# Side-chain replacements in a minibinder against TsaE

The target was the tRNA threonylcarbamoyladenosine biosynthesis protein TsaE from Staphylococcus.

Target sequence: MIRINNLHEMDTFAAKLVSTLVTGDLILLNGDLGAGKTTLAQFIGKHLGVKRHINSPTFNIIKSYQGSKLKMHHMDCYRLEGMEEDLGFDEYFDDDGISIVEWSQFIQDLLPEEHLTIDIHIINEQERELSLNAQGKHYEAIKEAIENEYFID

Starting binder sequence: NLPPLTPEERERLKEVRYGLQADAAEVFRDDPAAFQAMARRIAEVRSFKEYFRLNREFNEEAERVFREAAQ

A model of the two together, with the target as the first chain:
Amino acid sequence: MIRINNLHEMDTFAAKLVSTLVTGDLILLNGDLGAGKTTLAQFIGKHLGVKRHINSPTFNIIKSYQGSKLKMHHMDCYRLEGMEEDLGFDEYFDDDGISIVEWSQFIQDLLPEEHLTIDIHIINEQERELSLNAQGKHYEAIKEAIENEYFID
Amino acid sequence: NLPPLTPEERERLKEVRYGLQADAAEVFRDDPAAFQAMARRIAEVRSFKEYFRLNREFNEEAERVFREAAQ
Repeated sequence: MIRINNLHEMDTFAAKLVSTLVTGDLILLNGDLGAGKTTLAQFIGKHLGVKRHINSPTFNIIKSYQGSKLKMHHMDCYRLEGMEEDLGFDEYFDDDGISIVEWSQFIQDLLPEEHLTIDIHIINEQERELSLNAQGKHYEAIKEAIENEYFID
Repeated sequence: NLPPLTPEERERLKEVRYGLQADAAEVFRDDPAAFQAMARRIAEVRSFKEYFRLNREFNEEAERVFREAAQ
């Protein structure tokens, strides 16, 4: 568990995460409404060098941005609850850049098997705890690199 | 034609088309012909697969317009 005491620490976490990312990476953001999923996505975009304003893609489901080196596909799957397969999401997961997915439980069967999941747990109004869950060797290496910066020997 | 959408799927498809059209109006605010061309393509969308393909093309165009306006 990684403790986040304020927005500045969330921004710092996003910077560390971005330093580990390469094209094709998939990051799932889990948490209740108001947990900070969109805020974290905005900080990730900032550190990728995205210049356009990053808004929740609530109506569009997916908005895509160009960073300095990588594209960012920001997805909010909340509106996809109960929908069947064959939505064409593979085009985005196979595209250049990284994918940031909020509410991924609504497309669980469509997700690539390998990914990094960040669970955002609300502690109080300003504080969060982050749990990192890796699926795949690449993402296990990312998780280890990040956690080594937060955990004391 | 494509298999029929459920009532819930039809409503969600309308919502995503509306959202994309609103974004297109903003991106193409200085180019009414480009907006109308995109709006016609949005109106022809009949599935989520078609929506996501058009949305990808739109997002690439939005980046081009943003970059040109920023020079």

Every structure and effect reported here came from a computed model of the interface, and none was measured.

## Helix 3 along the target strand

The first step was E63I, in binder helix 3. The glutamate had packed against target R52, Y65 and Q66, forming a salt bridge with R52 and a hydrogen bond to the Q66 backbone. Predicted binding was greatly improved, and this design became the template. Isoleucine lay against target strand residues S64, Y65, Q66 and K71, while binder D23 took over the pairing with R52. A compact, branched side chain probably fitted this surface better than a long, charged one.

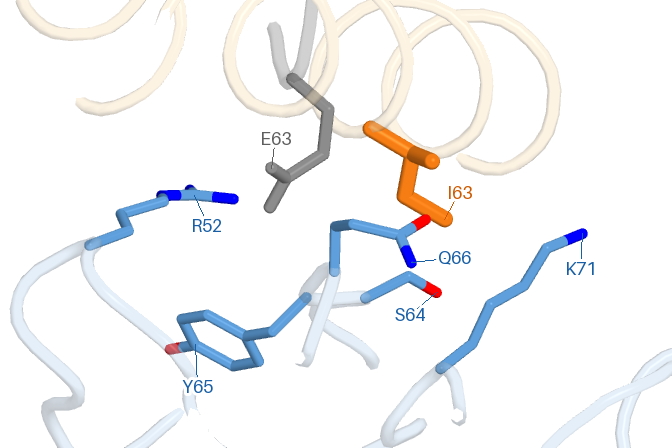
E63I with target R52, S64, Y65, Q66 and K71, showing the old side chain in gray, the new one in orange and target residues in blue. The close-ups each come from a single predicted structure, whose polar contacts are dashed; the text goes by what most predictions agree on, which may be fewer bonds.

Step 2 made the replacement N59Y, one helical turn away. The asparagine had hydrogen-bonded to target Y92 and the backbone of I62 and S64, and rested against K63 and S64. The variant was a poorer predicted binder. Tyrosine kept the packing but traded those hydrogen bonds for one to target N60, suggesting that the short amide was better placed to pair with the strand.

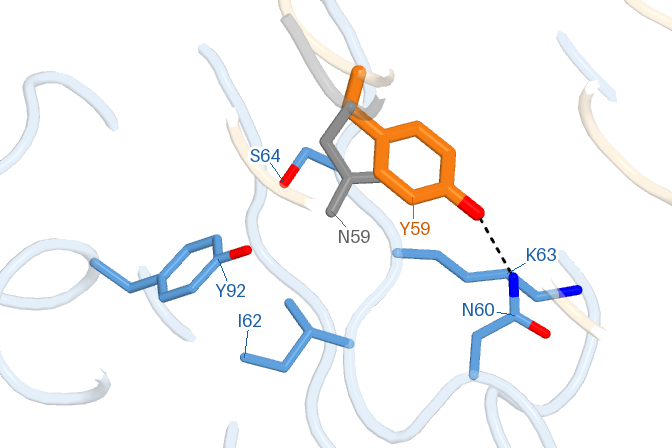
N59Y with target N60, I62, K63, S64 and Y92.

In step 3, R67K altered a helix 3 residue that touched and hydrogen-bonded to target Q66. Predicted binding was unchanged, and the template kept its arginine. Lysine still touched Q66 without the hydrogen bond, which therefore seemed dispensable.

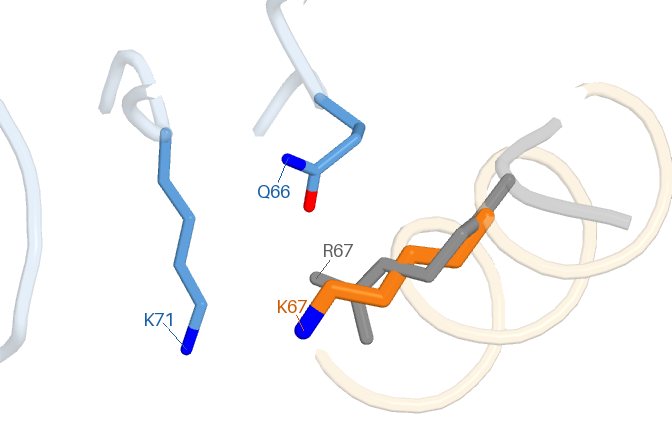
R67K with target Q66 and K71.

Step 4 combined V16I, at a helix 1 contact with target I61, and I63E, at the contact with target S64, Y65, Q66 and K71. The pair was predicted to impair binding. I16 still met I61, while E63 returned to target R52 and no longer packed against S64 or K71. Given the first step, the glutamate was the likelier cause.

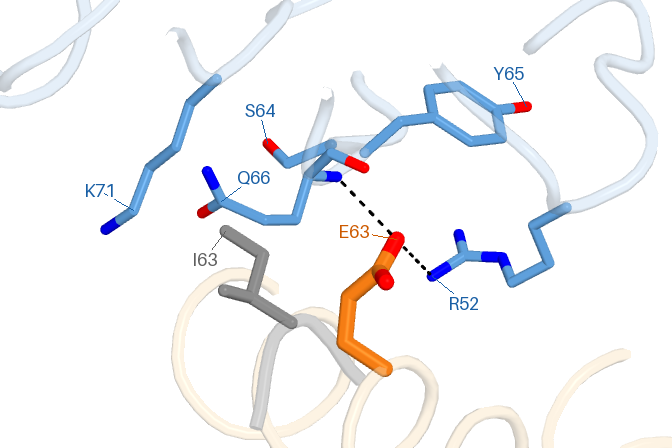
I63E with target R52, S64, Y65, Q66 and K71.

V16L and F66E followed in step 5. The valine had touched target I61, and the phenylalanine, late in helix 3, had lain against target R52. Predicted binding stayed about the same, and neither was retained. L16 reached target N60 as well as I61, and E66 gained a salt bridge with R52 and a hydrogen bond to the target's Q66 backbone. Either both positions were tolerant or their effects cancelled.

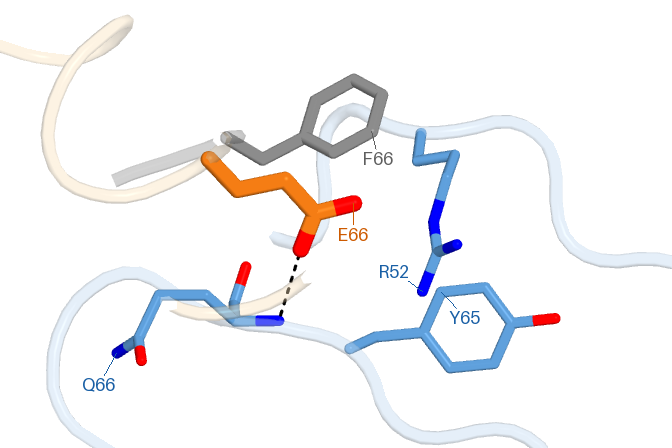
F66E with target R52, Y65 and Q66.

Step 6 paired N59Y with R67Y, replacing the amide bonded to target I62, S64 and Y92 and the arginine bonded to target Q66. Predicted binding was reduced. Y59 again bonded to target N60 instead of the strand, and Y67 found no stable partner. N59Y alone had fared similarly, so it could account for the loss.

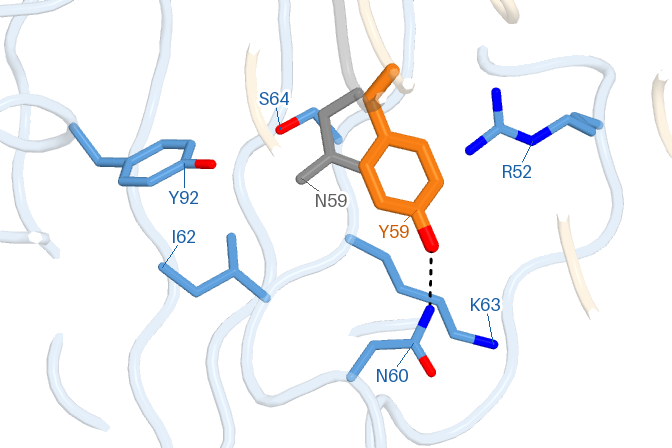
N59Y with target R52, N60, I62, K63, S64 and Y92.

## Contacts around the target helix and loops

Step 7 introduced R56Y in helix 3, where arginine had packed against target helix residues E91 and Y92 and formed a salt bridge with E91. There was no appreciable change in predicted binding, and the template stood. Tyrosine kept the packing and hydrogen-bonded to target Y92 and D95. These contacts may have made up for the lost charge pair.

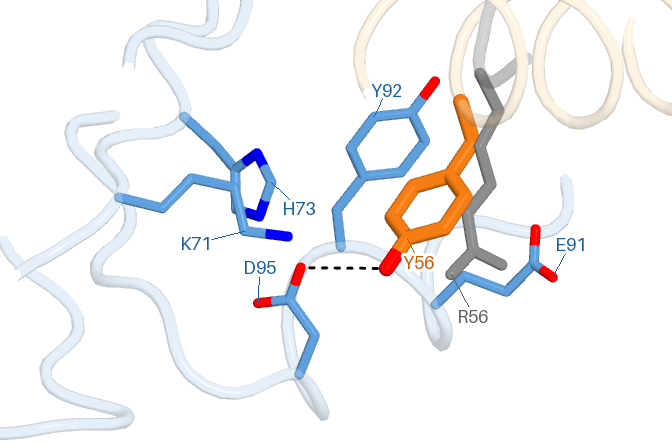
R56Y with target K71, H73, E91, Y92 and D95.

In step 8, G19N added a side chain to a helix 1 residue whose backbone hydrogen-bonded to target N60. Predicted binding was essentially unchanged, so glycine remained. Asparagine preserved that bond and touched target F59, although binder V16 lost contact with target I61. There appeared to be room for a side chain here, but no net benefit.

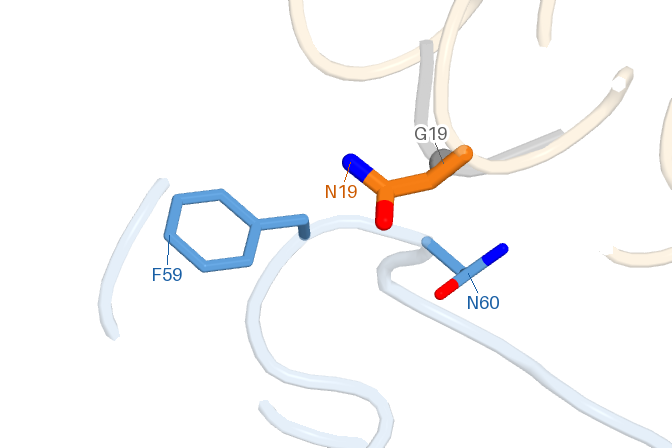
G19N with target F59 and N60.

Step 9 shortened two helix 3 residues through F48V and N55G. F48 had rested on target M83, and N55 had hydrogen-bonded to the target's I62 backbone. The result was a poorer predicted binder. Valine still reached M83, but glycine lost the hydrogen bond and only grazed target Y92, and binder E60 now lay near the like-charged target D95. The missing bond, the smaller hydrophobic group or glycine's tendency to loosen helices could each have contributed.

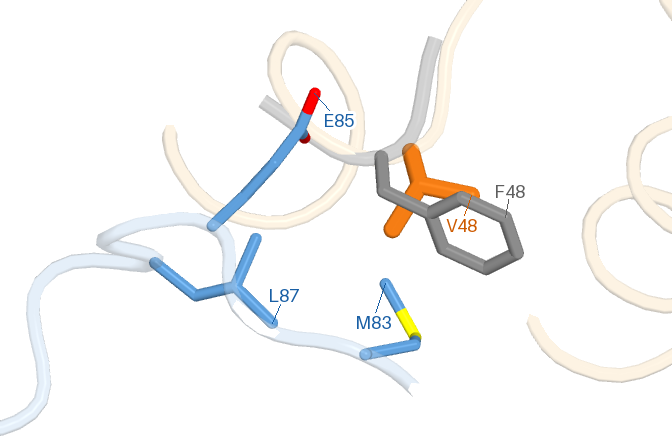
F48V with target M83, E85 and L87.

## The target segment from F59 to Q66

G19A and N59D made up step 10. The glycine had bonded through its backbone to target N60, and the asparagine to target I62, S64 and Y92. Predicted binding was sharply reduced. A19 touched target F59 but lost the N60 bond, and D59 kept its packing but only the S64 hydrogen bond. Aspartate lacks the amide's hydrogen-bond donor and brings a charge that is costly to bury, a plausible explanation, though the two replacements were not separated.

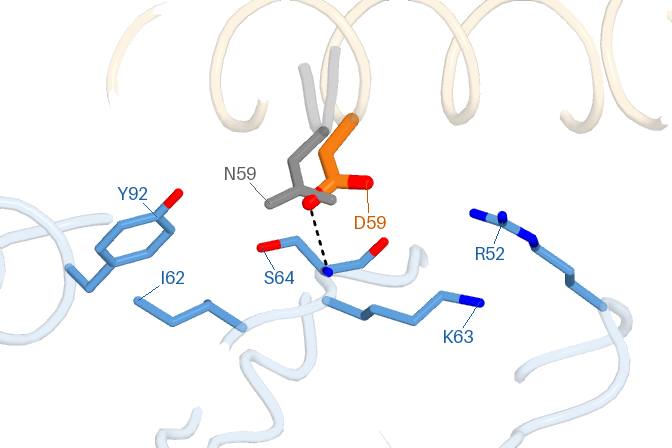
N59D with target R52, I62, K63, S64 and Y92.

Step 11 was I63Q, replacing the isoleucine that lay across target S64, Y65, Q66 and K71. It was predicted to impair binding severely. Glutamine touched only Q66, and binder N59 lost its bonds to target I62 and Y92. Because this neutral counterpart of glutamate also fared poorly, length and shape probably mattered more than charge alone.

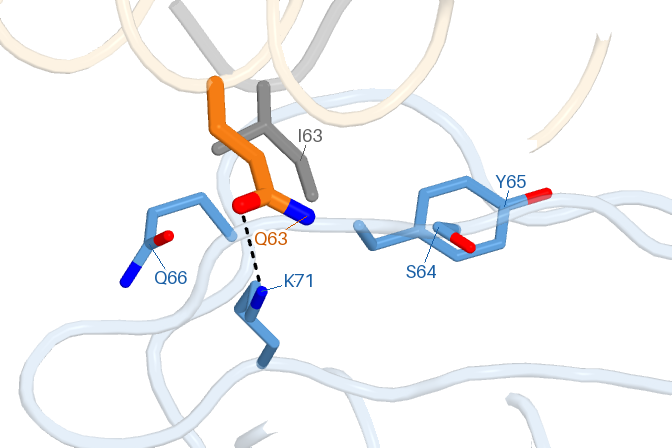
I63Q with target S64, Y65, Q66 and K71.

In step 12, G19L accompanied F52S. G19 had bonded to target N60, while F52, in helix 3, had filled a hydrophobic patch formed by target I61, I62 and L87. This was a much poorer predicted binder. L19 touched target F59 without the N60 bond. S52 contacted L87 and hydrogen-bonded to its backbone, but no longer reached either isoleucine. Uncovering the patch was a likely cost, although G19L may have shared the responsibility.

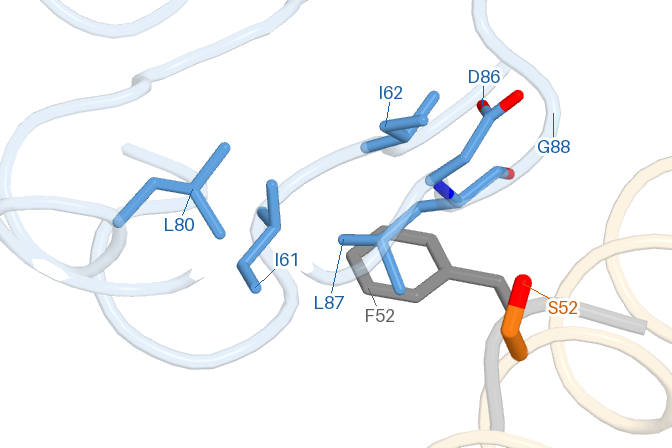
F52S with target I61, I62, L80, D86, L87 and G88.

Step 13 brought together F52Y, at the same patch of target I61, I62 and L87, and N59L, at the hydrogen bonds to target I62, S64 and Y92. Predicted binding fell steeply. The variant could not be placed reliably on the target, so its contacts were unknown. Leucine cannot make the amide's hydrogen bonds, and a tyrosine hydroxyl might be unwelcome in a nonpolar patch, but both explanations remained conjecture.

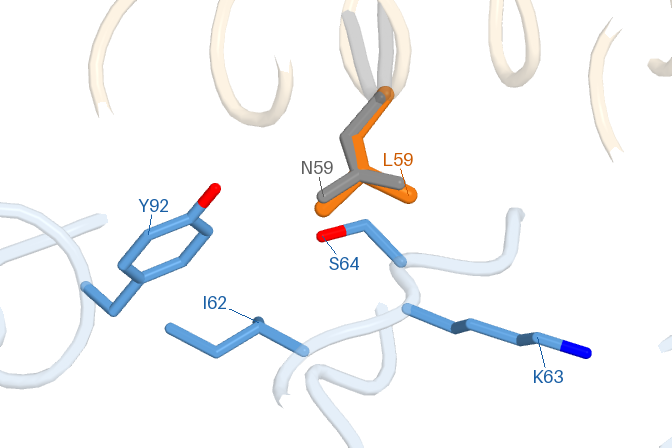
N59L, laid onto the template's pose, with target I62, K63, S64 and Y92.

Step 14 made N59S alone, shortening the side chain that bonded to target I62, S64 and Y92 and packed against K63 and S64. Predicted binding was greatly reduced. Serine made only a glancing contact with S64. It was apparently too short to supply either the hydrogen bonds or the packing, whereas tyrosine, with its smaller loss, had at least kept the packing.

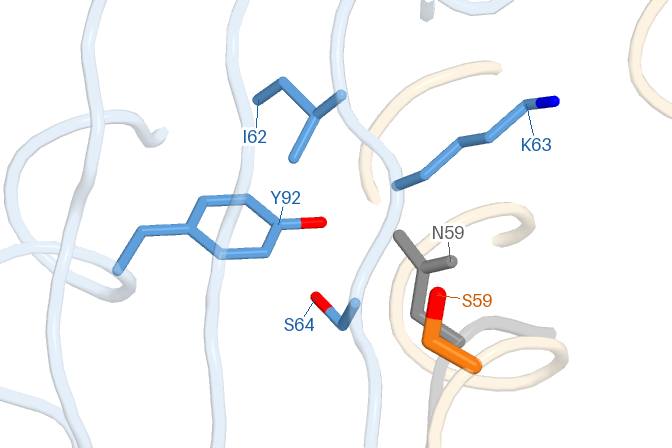
N59S with target I62, K63, S64 and Y92.

Step 15 joined Y51F to I63E. Y51, in helix 3, had touched target N60 and hydrogen-bonded to its backbone, and I63 had covered target S64, Y65, Q66 and K71. Together they were predicted to impair binding strongly. F51 kept the contact but had no hydroxyl for the bond, binder G19 also lost its bond to N60, and E63 turned toward target R52. Glutamate at 63 had already been costly by itself, leaving the share of Y51F uncertain.

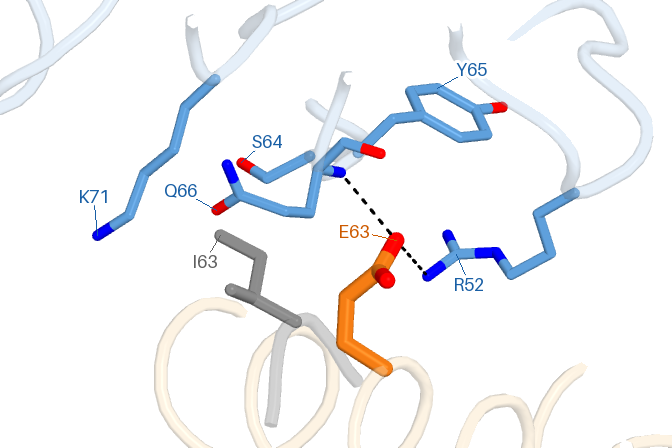
I63E with target R52, S64, Y65, Q66 and K71.

## Helix 1 near target R52 and N60

In step 16, D23E lengthened the helix 1 residue paired with target R52, and I63E again replaced the isoleucine on target S64, Y65, Q66 and K71. Predicted binding was reduced. E23 formed a salt bridge with target K63 instead, while E63 engaged R52. As in the other I63E variants, the new charge pair apparently did not compensate for the isoleucine's packing.

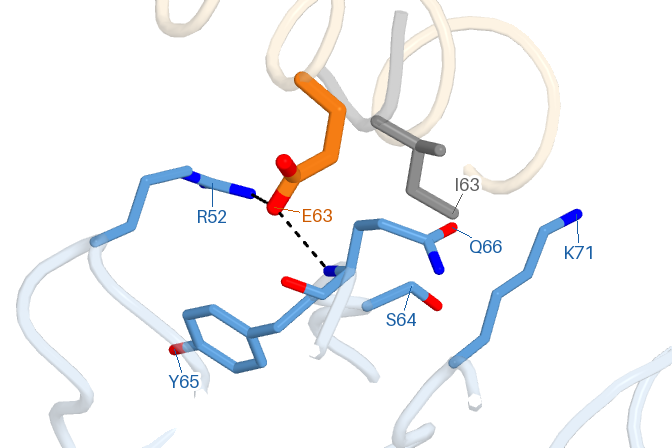
I63E with target R52, S64, Y65, Q66 and K71.

Step 17, D23A, removed the carboxylate that formed the salt bridge with target R52. The variant was a poorer predicted binder. Alanine merely brushed target N60, which suggested that an acid was useful near the basic R52 and K63. The particular R52 pairing may not have been essential, since it had also disappeared with R56Y at no predicted cost.

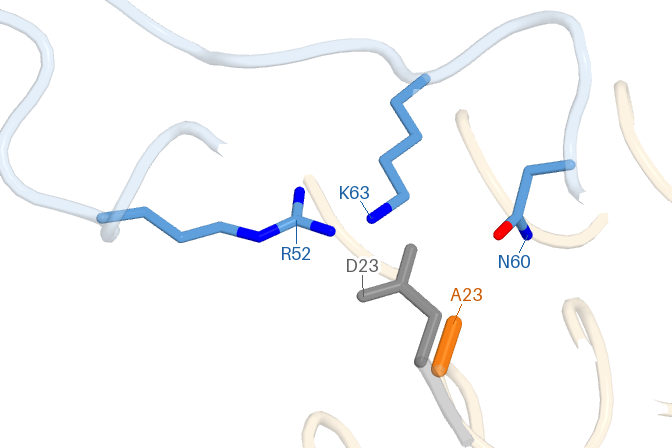
D23A with target R52, N60 and K63.

Step 18 combined L20I and I63T. L20, in helix 1, had scarcely touched target N60, and I63 had lain against target S64, Y65, Q66 and K71. Predicted binding was improved, and this design became the template. I20 remained marginal to the interface, T63 kept the isoleucine's partners, and binder Y18 gained a contact with target F59. Threonine shares isoleucine's branching next to the backbone, and its hydroxyl may suit this partly polar surface. However, the contacts did not clearly explain the gain, and neither replacement was made alone.

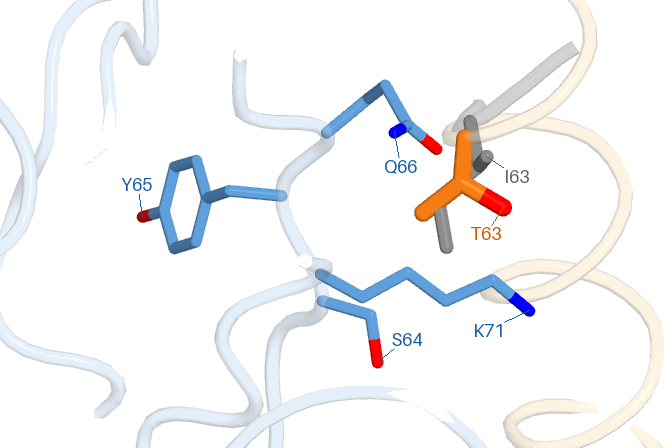
I63T with target S64, Y65, Q66 and K71.

## The interface as a whole

The best design came from step 18 and differed from the start by L20I and E63T. It was a much better predicted binder than the starting design, with a confidently modelled interface.

Final binder sequence: NLPPLTPEERERLKEVRYGIQADAAEVFRDDPAAFQAMARRIAEVRSFKEYFRLNREFNEEATRVFREAAQ

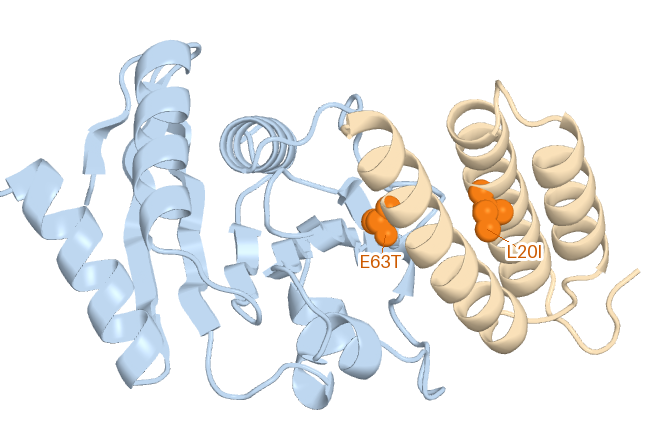
The final complex, with the target in pale blue, the binder in pale orange and the side chains that differ from the start as orange spheres.

The predictions favored a binder whose helix 3 fitted closely along the target strand from I62 to Q66. Position 63 called for a compact, branched side chain against target S64, Y65, Q66 and K71: isoleucine, or threonine as seen alongside I20. Position 59 called for asparagine, whose amide could pair with the strand backbone and target Y92. An acid at position 23, facing target R52 and K63, was preferred to alanine.

Evidence from paired replacements, which was less certain, supported keeping F52 on the hydrophobic patch of target I61, I62 and L87, F48 on target M83, and Y51 and N55 as hydrogen-bond partners for the target backbone. Positions 16, 19, 56, 66 and 67 each accepted at least one alternative without a predicted gain.

The predictions argued against long polar side chains at 63, against larger, smaller or charged substitutes at 59, and, more tentatively, against adding polarity at 52. Extra salt bridges were not enough to improve predicted binding, which appeared to depend more on close packing and well-placed hydrogen bonds to the target backbone.